# Reshaping a nanobody against a PqqD family protein

The target is a PqqD family protein from an unclassified Paenibacillus: MKNKINKHLIVYEEDEEIILLNLVDNKFFALDFISSIFWKQINLEKENKEIVDYISKQFEVTKEQVQKDLEIFLRDLKKSGVIITE

The starting binder is a nanobody of 124 residues: QVQLVESGGGLVQAGGSLRLSCAASRRPYRPITFAWFRQAPGKEREFVAKIRWLYKTKTYGDSVKGRFTISRDNAEYLVYLQMDSLKPEDTAVYYCAASNRYSSGIEEEDYDYWGQGTQVTVSS

Folding the sequences together gives this model.
Amino acid sequence: MKNKINKHLIVYEEDEEIILLNLVDNKFFALDFISSIFWKQINLEKENKEIVDYISKQFEVTKEQVQKDLEIFLRDLKKSGVIITE
Amino acid sequence: QVQLVESGGGLVQAGGSLRLSCAASRRPYRPITFAWFRQAPGKEREFVAKIRWLYKTKTYGDSVKGRFTISRDNAEYLVYLQMDSLKPEDTAVYYCAASNRYSSGIEEEDYDYWGQGTQVTVSS
């Protein structure tokens, strides 16, 4: 499953943290270190399975735990209008 | 519902150390992020530290960076705040907080669950 990024975002990155401004509603979504890694994978247009595999390997956590985490992350991005899932 | 209970507060001399604990639900449900905030008399709540439970990545407030360490114990489902080189300015009620939102950062509004607090008093 691929995620579609809202084209009306301003992305500000400083010191491995990212702030997203959604121009549709003028809301901010703050990304700390781990969230920024998830975001960068999404920006590379990776499918969810690819993201899970990458993160599971990098942080030595189970794929099952990462999948649940990614679902919550994506749900939050969708609620904020940052991504659109088909 | 997540239940949070802080412990380990007390009176300590300046330059000393204290460790706070936060006991959270041991049920299958886990928050994504745990944090410590503090509130000195007459002041707003101030962010102290946060930890992502699964990945153990950490963020600290500028005033405590280098002196405080947040950590967790997965087996006991506890979150700790190790406070070293304590100063009178660290005197406050310390609160444990938790969130199931990935946008949880350094603001009070980012956290859904709060403990009742534990008093830390640092004497000069």

The site is mostly helical. It offers hydrophobic side chains such as the target's F29, F33, I34, F38, V61, I72 and F73, alongside its acidic D32, D69 and D76. Residues are numbered sequentially along each chain, without an antibody numbering scheme.

Every structure here, and every verdict on whether binding rises, falls or holds, comes from computation rather than measurement. Each round changes the reference, meaning the best design so far.

Round 1. The binder's CDR2 takes R to H at position 52 and L to E at 54. R52 forms a salt bridge with the target's D32 and contacts I34 and S35, while L54 rests against V61, Q65 and D69. The variant's predicted binding is judged worse than the reference's. No reliable pose emerges, but histidine probably weakens the charge pair, and glutamate may be unwelcome near D69.

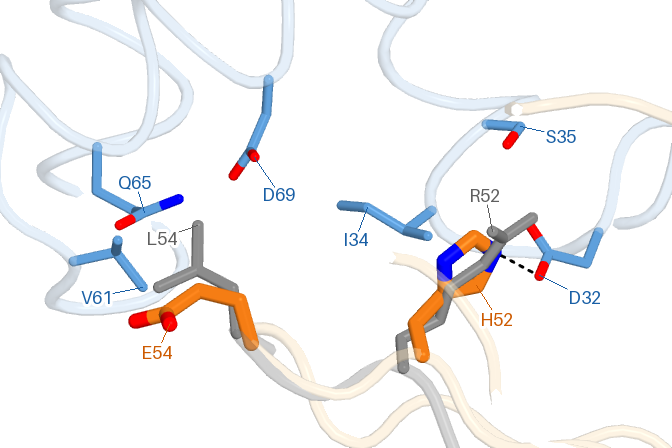
R52H and L54E near target D32, I34, S35, V61, Q65 and D69, with old side chains gray, new ones orange and target residues blue. Here and below, any dashes link polar atoms that lie close in one sampled model; the text goes by what most predictions agree on, which may be fewer bonds.

Round 2. The changes are T to N at position 57, N to V at 100 and S to H at 103. T57 lies against the target's F33, N100 grazes I72 and D76, and S103 meets F29. Predicted binding goes down. With no trustworthy pose, the loss cannot be traced to any one change.

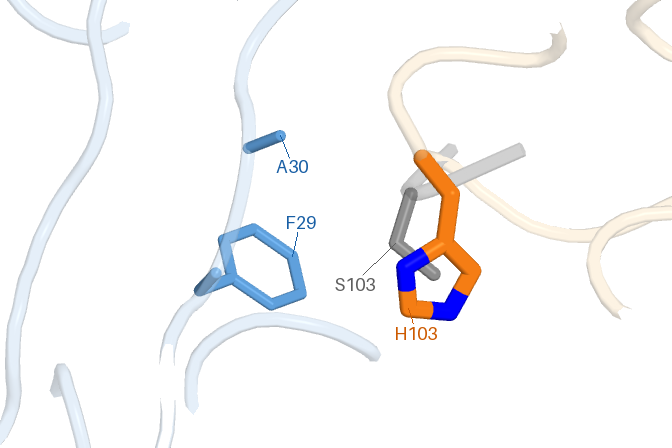
S103H beside target F29 and A30.

Round 3. Y becomes K at position 55. The tyrosine nestles among the target's I34, F38, I55 and F59 and hydrogen bonds to D69. Modelled affinity falls steeply. The variant's placement is uncertain, but this hydrophobic pocket probably needs a broad ring and tolerates a buried charge poorly, even with an acid nearby.

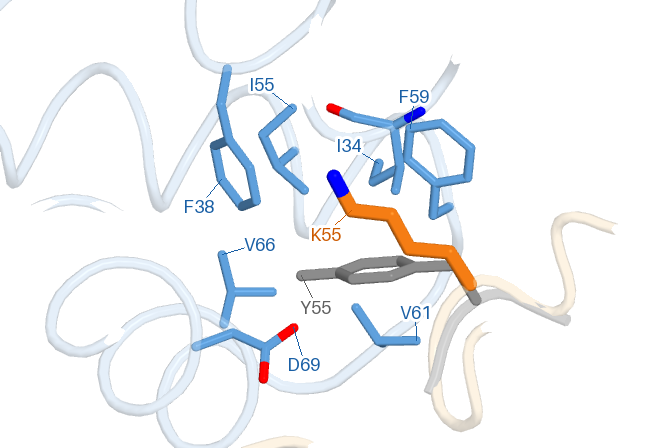
Y55K, laid onto the earlier design's pose, among target I34, F38, I55, F59 and D69.

Round 4. In CDR3, R becomes S at position 101, where the arginine only brushes the target's D76. The binder's predicted hold is stronger, and this becomes the reference. Serine sits lightly by I72, R75 and D76, while the binder's R52 loses its hydrogen bond to S35 and L54 leaves D69. These contacts don't explain the gain, though removing a positive charge near the target's R75 may help.

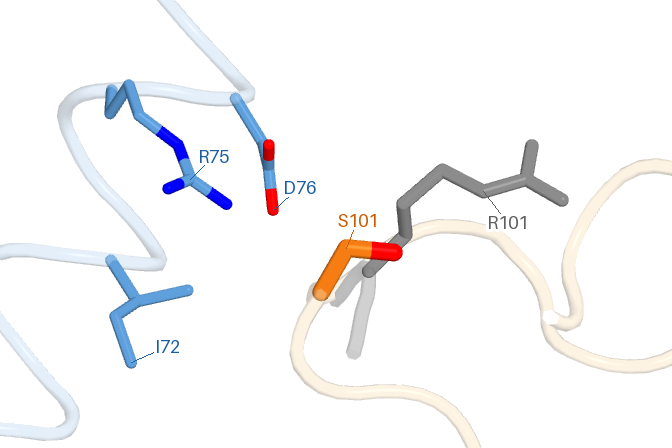
R101S beside target I72, R75 and D76.

Round 5. T to V at position 57 comes with Y to Q at 102. T57 touches the target's F33. Y102 lies against D69, I72 and F73, hydrogen bonding to D69 and, through a backbone contact, to D76. Computed binding is far weaker than the reference's. No dependable pose results. Losing the ring at 102 is a plausible cause, though V57 may contribute.

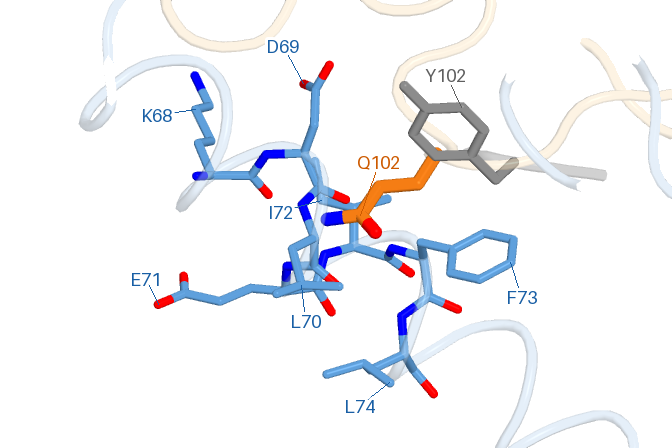
Y102Q, laid onto the earlier design's pose, near target D69, I72 and F73.

Round 6. The changes are R to S at position 30, L to Y at 54 and Y to R at 55. R30 pairs with the target's D69 but lies near the like-charged K68, L54 meets V61 and Q65, and Y55 fills its hydrophobic pocket. The set is predicted to be severely detrimental. The pose is unresolved, but round 3 makes another positive charge at 55 a likely suspect.

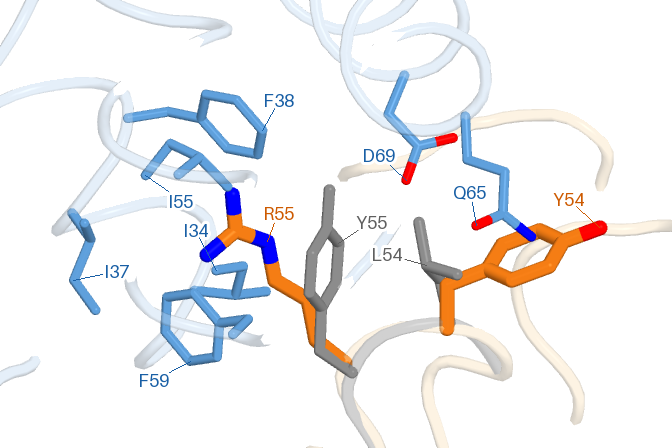
Y55R and L54Y, laid onto the earlier design's pose, near target I34, F38, F59, Q65 and D69.

Round 7. S becomes I at position 103, where the serine now just skims the target's D76. Predicted binding is judged worse. Isoleucine reaches F29, D76 and L77. The binder's S101 gains a hydrogen bond to D76, and Y102 gains a backbone one to S35 but loses I72. The added contacts leave the decline unexplained.

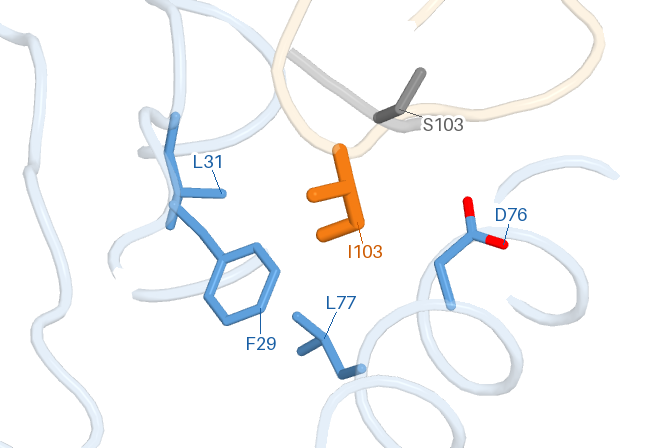
S103I among target F29, L31, D76 and L77.

Round 8. L to M at position 54 is paired with S to I at 103. L54 touches the target's V61 and Q65, and S103 skims D76. Predicted binding goes up, and both changes enter the reference. M54 keeps leucine's partners, while I103 sits against F29, F73 and D76. The new hydrogen bonds of round 7 return, and the binder's T57 reaches I34. Only M54 separates these two rounds, so its flexibility may let the isoleucine settle better, though methionine is never tested alone.

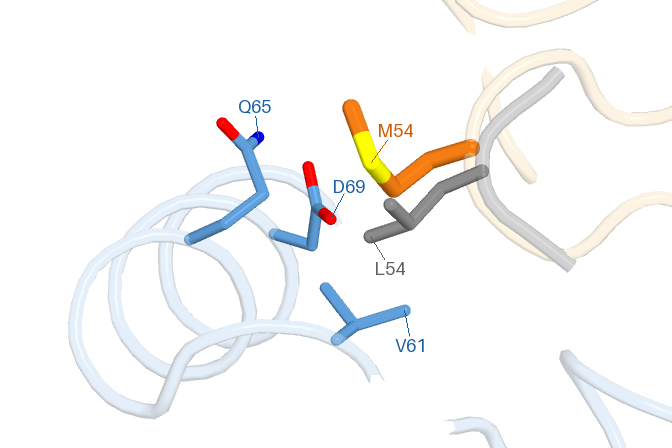
L54M beside target V61, Q65 and D69.

Round 9. The changes are M to S at position 54, T to V at 57 and I to S at 103. M54 contacts the target's V61 and Q65, T57 contacts F33 and I34, and I103 contacts F29, F73 and D76. Modelled affinity drops sharply. There is no credible pose, but the serines presumably give up hydrophobic contact in both loops at once. V57 also appears in round 5 and cannot be cleared.

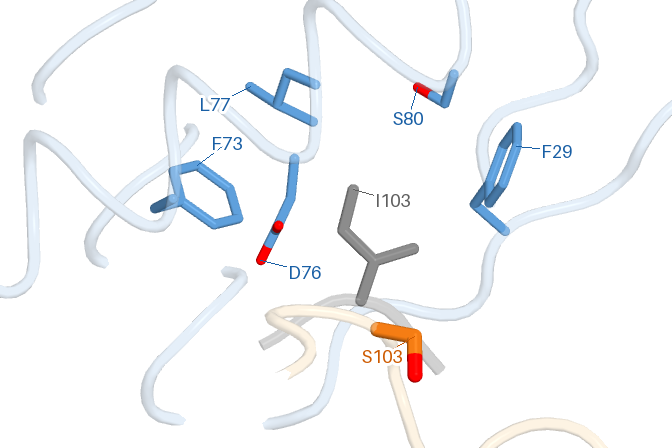
I103S, laid onto the earlier design's pose, near target F29, F73 and D76.

Round 10. The binder takes I to P at position 32, K to T at 50 and R to K at 52. Its I32 touches the target's I72, K50 and R52 both form salt bridges with the target's D32, and R52 also meets I34. The predicted hold is much weaker. No pose is convincing. Disrupting the charge pairing could account for this, as could proline distorting CDR1.

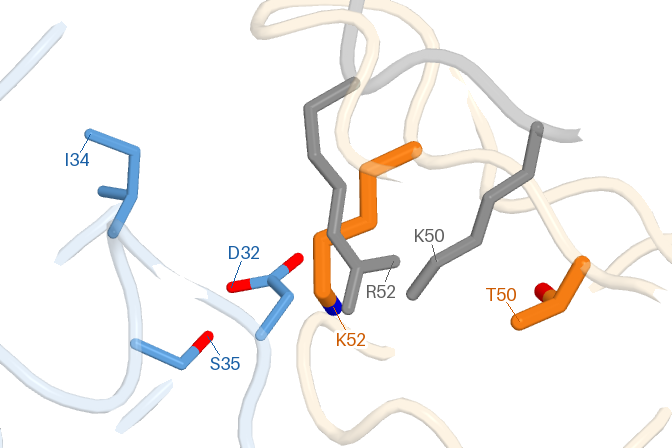
R52K and K50T near target D32, I34 and S35.

Round 11. The changes are R to N at position 52, T to D at 57 and S to D at 104. R52 pairs with the target's D32, T57 rests on F33 and I34, and S104 has no lasting partner. Computed binding is far below the reference's. The variant cannot be placed reliably, but removing a positive charge and adding acids probably suits this acidic site poorly.

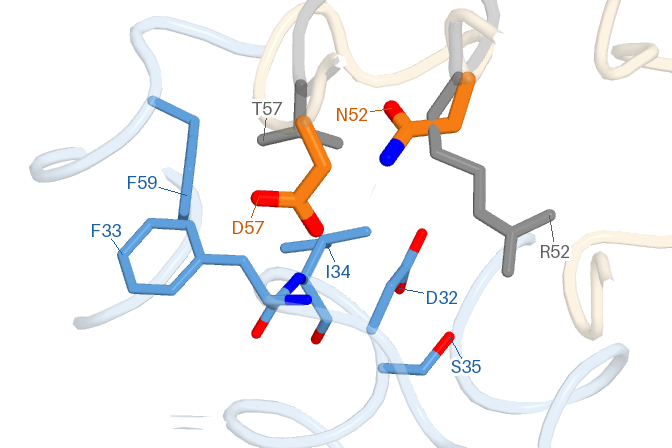
T57D and R52N, laid onto the earlier design's pose, near target D32, F33, I34 and S35.

Round 12. R becomes S at position 52, M becomes A at 54 and I becomes L at 103. The outgoing residues contact the target's D32 and I34, its V61 and Q65, and its F29, F73 and D76, respectively. The combination is expected to harm binding greatly. No firm pose is available. The short replacements probably forfeit a salt bridge and some packing, so leucine's own effect stays unknown.

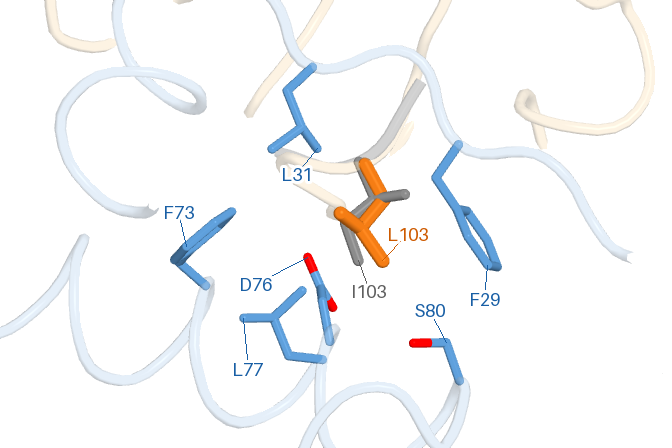
I103L among target F29, F73, D76 and L77.

Round 13. Y becomes F at position 102. The tyrosine contacts the target's F38, D69, I72 and F73, hydrogen bonds to D69, and has backbone hydrogen bonds with S35 and D76. Predicted binding is judged about equivalent, so the reference stays. Phenylalanine loses the bond to D69 but keeps the rest and adds packing against I34 and S35, while a few contacts shift elsewhere. The ring seems to matter more than its hydroxyl.

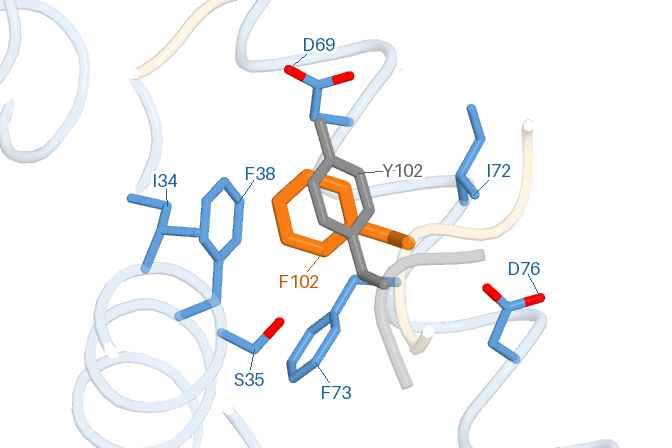
Y102F among target I34, S35, F38, D69, I72, F73 and D76.

Round 14. T to D at position 59 comes with I to V at 103. The binder's T59 grazes the target's D32, and I103 touches F29, F73 and D76. Predicted binding goes down. The new aspartate sits close to D32, and the shorter valine no longer reaches F73. Repulsion, lost packing or both could be responsible.

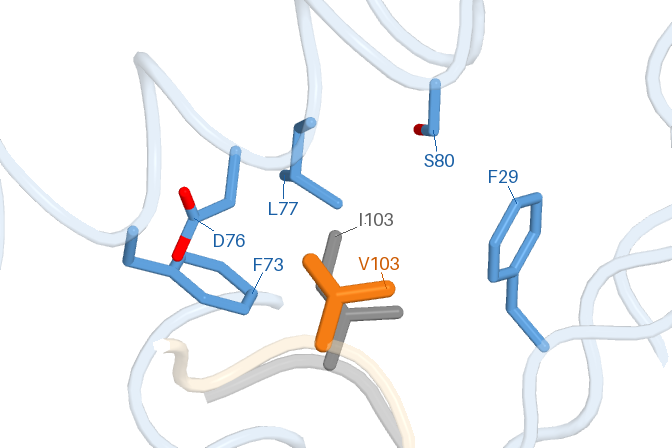
I103V near target F29, F73 and D76.

Round 15. The changes are K to N at position 50, T to I at 57 and T to R at 59. K50 forms a salt bridge with the target's D32, T57 meets F33 and I34, and T59 lies at the edge of D32. Modelled affinity falls a long way. Without a usable pose the cause is uncertain, but arginine at 59 apparently cannot offset the other changes, which include losing K50's charge.

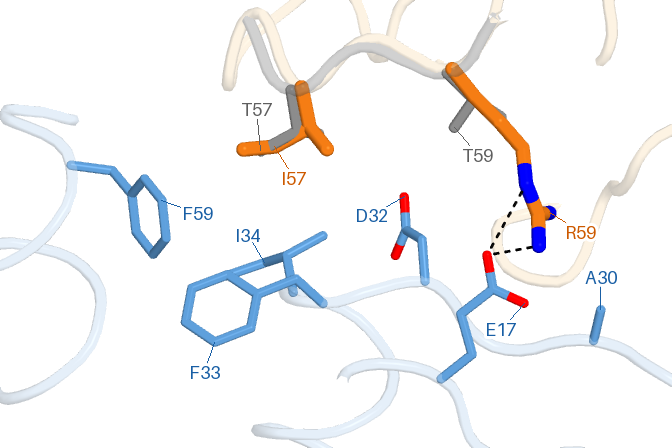
T57I and T59R near target D32, F33 and I34.

Round 16. M becomes V at position 54, Y becomes F at 102 and S becomes A at 104. M54 touches the target's V61 and Q65, Y102 lies against F38, D69, I72 and F73, and S104 has no stable contact. The predicted hold is stronger, and all three changes enter the reference. V54 keeps the same partners, F102 keeps the backbone bonds and packs against S35, F38, D69 and F73, and A104 stays free. The binder's R52 regains its bond to S35, while T57 leaves I34. Since F102 alone is neutral, the gain probably involves V54 or A104, though the contacts don't say which.

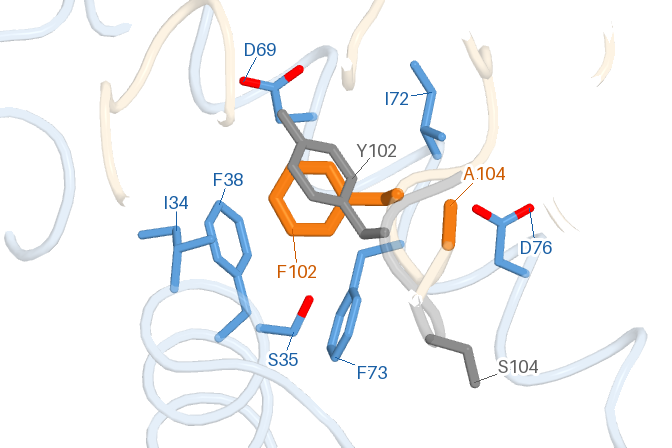
Y102F and S104A, with target S35, F38, D69, F73 and D76.

Round 17. W becomes R at position 53, where the tryptophan makes no persistent contact with the target. Computed binding is weaker than the reference's. Arginine only grazes Q65, while the binder's T57 shifts from the target's F33 to D32 and F102 picks up I34. Tryptophan may help by supporting the shape of CDR2.

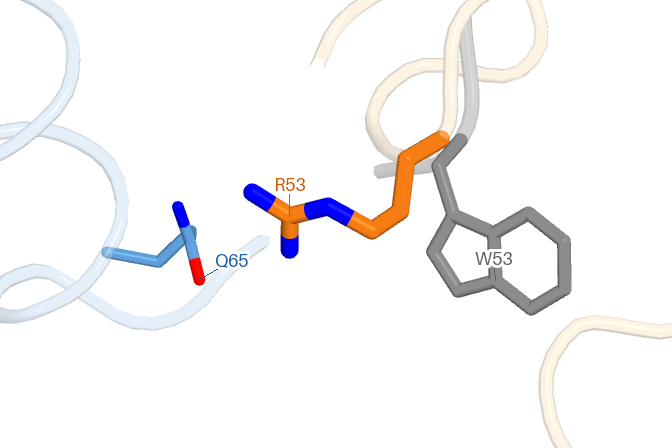
W53R beside target Q65.

Round 18. In CDR1, I becomes Y at position 32, where the isoleucine rests on the target's I72. The change is predicted to be detrimental. Tyrosine still touches I72, but the binder's F102 loses both its packing and its backbone bond with S35. The larger ring may nudge CDR3 out of place.

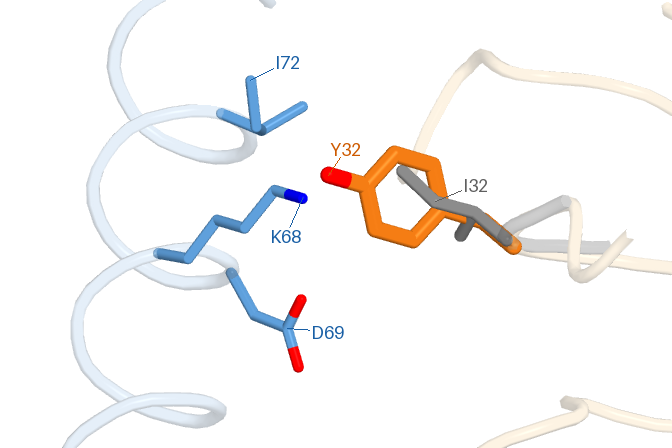
I32Y near target K68, D69 and I72.

The best design overall comes from round 16: QVQLVESGGGLVQAGGSLRLSCAASRRPYRPITFAWFRQAPGKEREFVAKIRWVYKTKTYGDSVKGRFTISRDNAEYLVYLQMDSLKPEDTAVYYCAASNSFIAGIEEEDYDYWGQGTQVTVSS

It differs from the start by L to V at position 54, R to S at 101, Y to F at 102, S to I at 103 and S to A at 104. Its predicted binding is far better than the start's, with moderate confidence in the modelled interface.

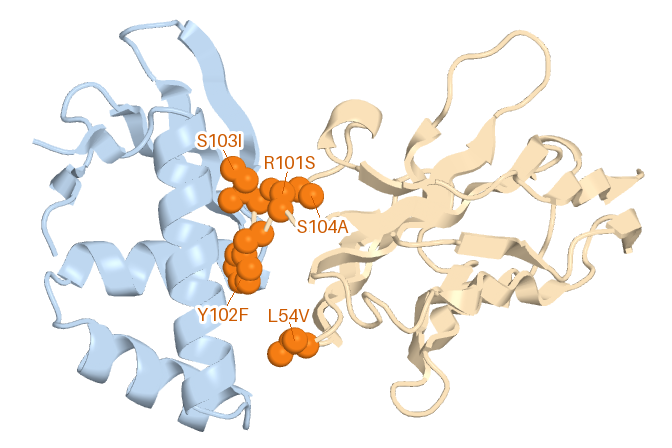
The final complex, with the target pale blue, the binder pale orange and side chains that differ from the start as orange spheres.

The predictions favor an interface built around aromatic rings at binder positions 55 and 102. Y55 fills the pocket lined by the target's I34, F38, F59 and V61 and hydrogen bonds to D69. Position 102 takes phenylalanine or tyrosine against F38 and F73. They also favor keeping the binder's K50 and R52 facing the target's D32, and T57 against F33, although these were only changed in combinations.

Around that core, the preferred residues are a modest hydrophobic side chain at 54, serine at 101 by the target's D76, and isoleucine at 103 against F29 and F73, the last only in company with a change at 54. The models argue against a positive charge at 55, a bulky ring at binder position 32 and swapping W53 for arginine. More tentatively, they argue against adding acids near the target's D32 or D69.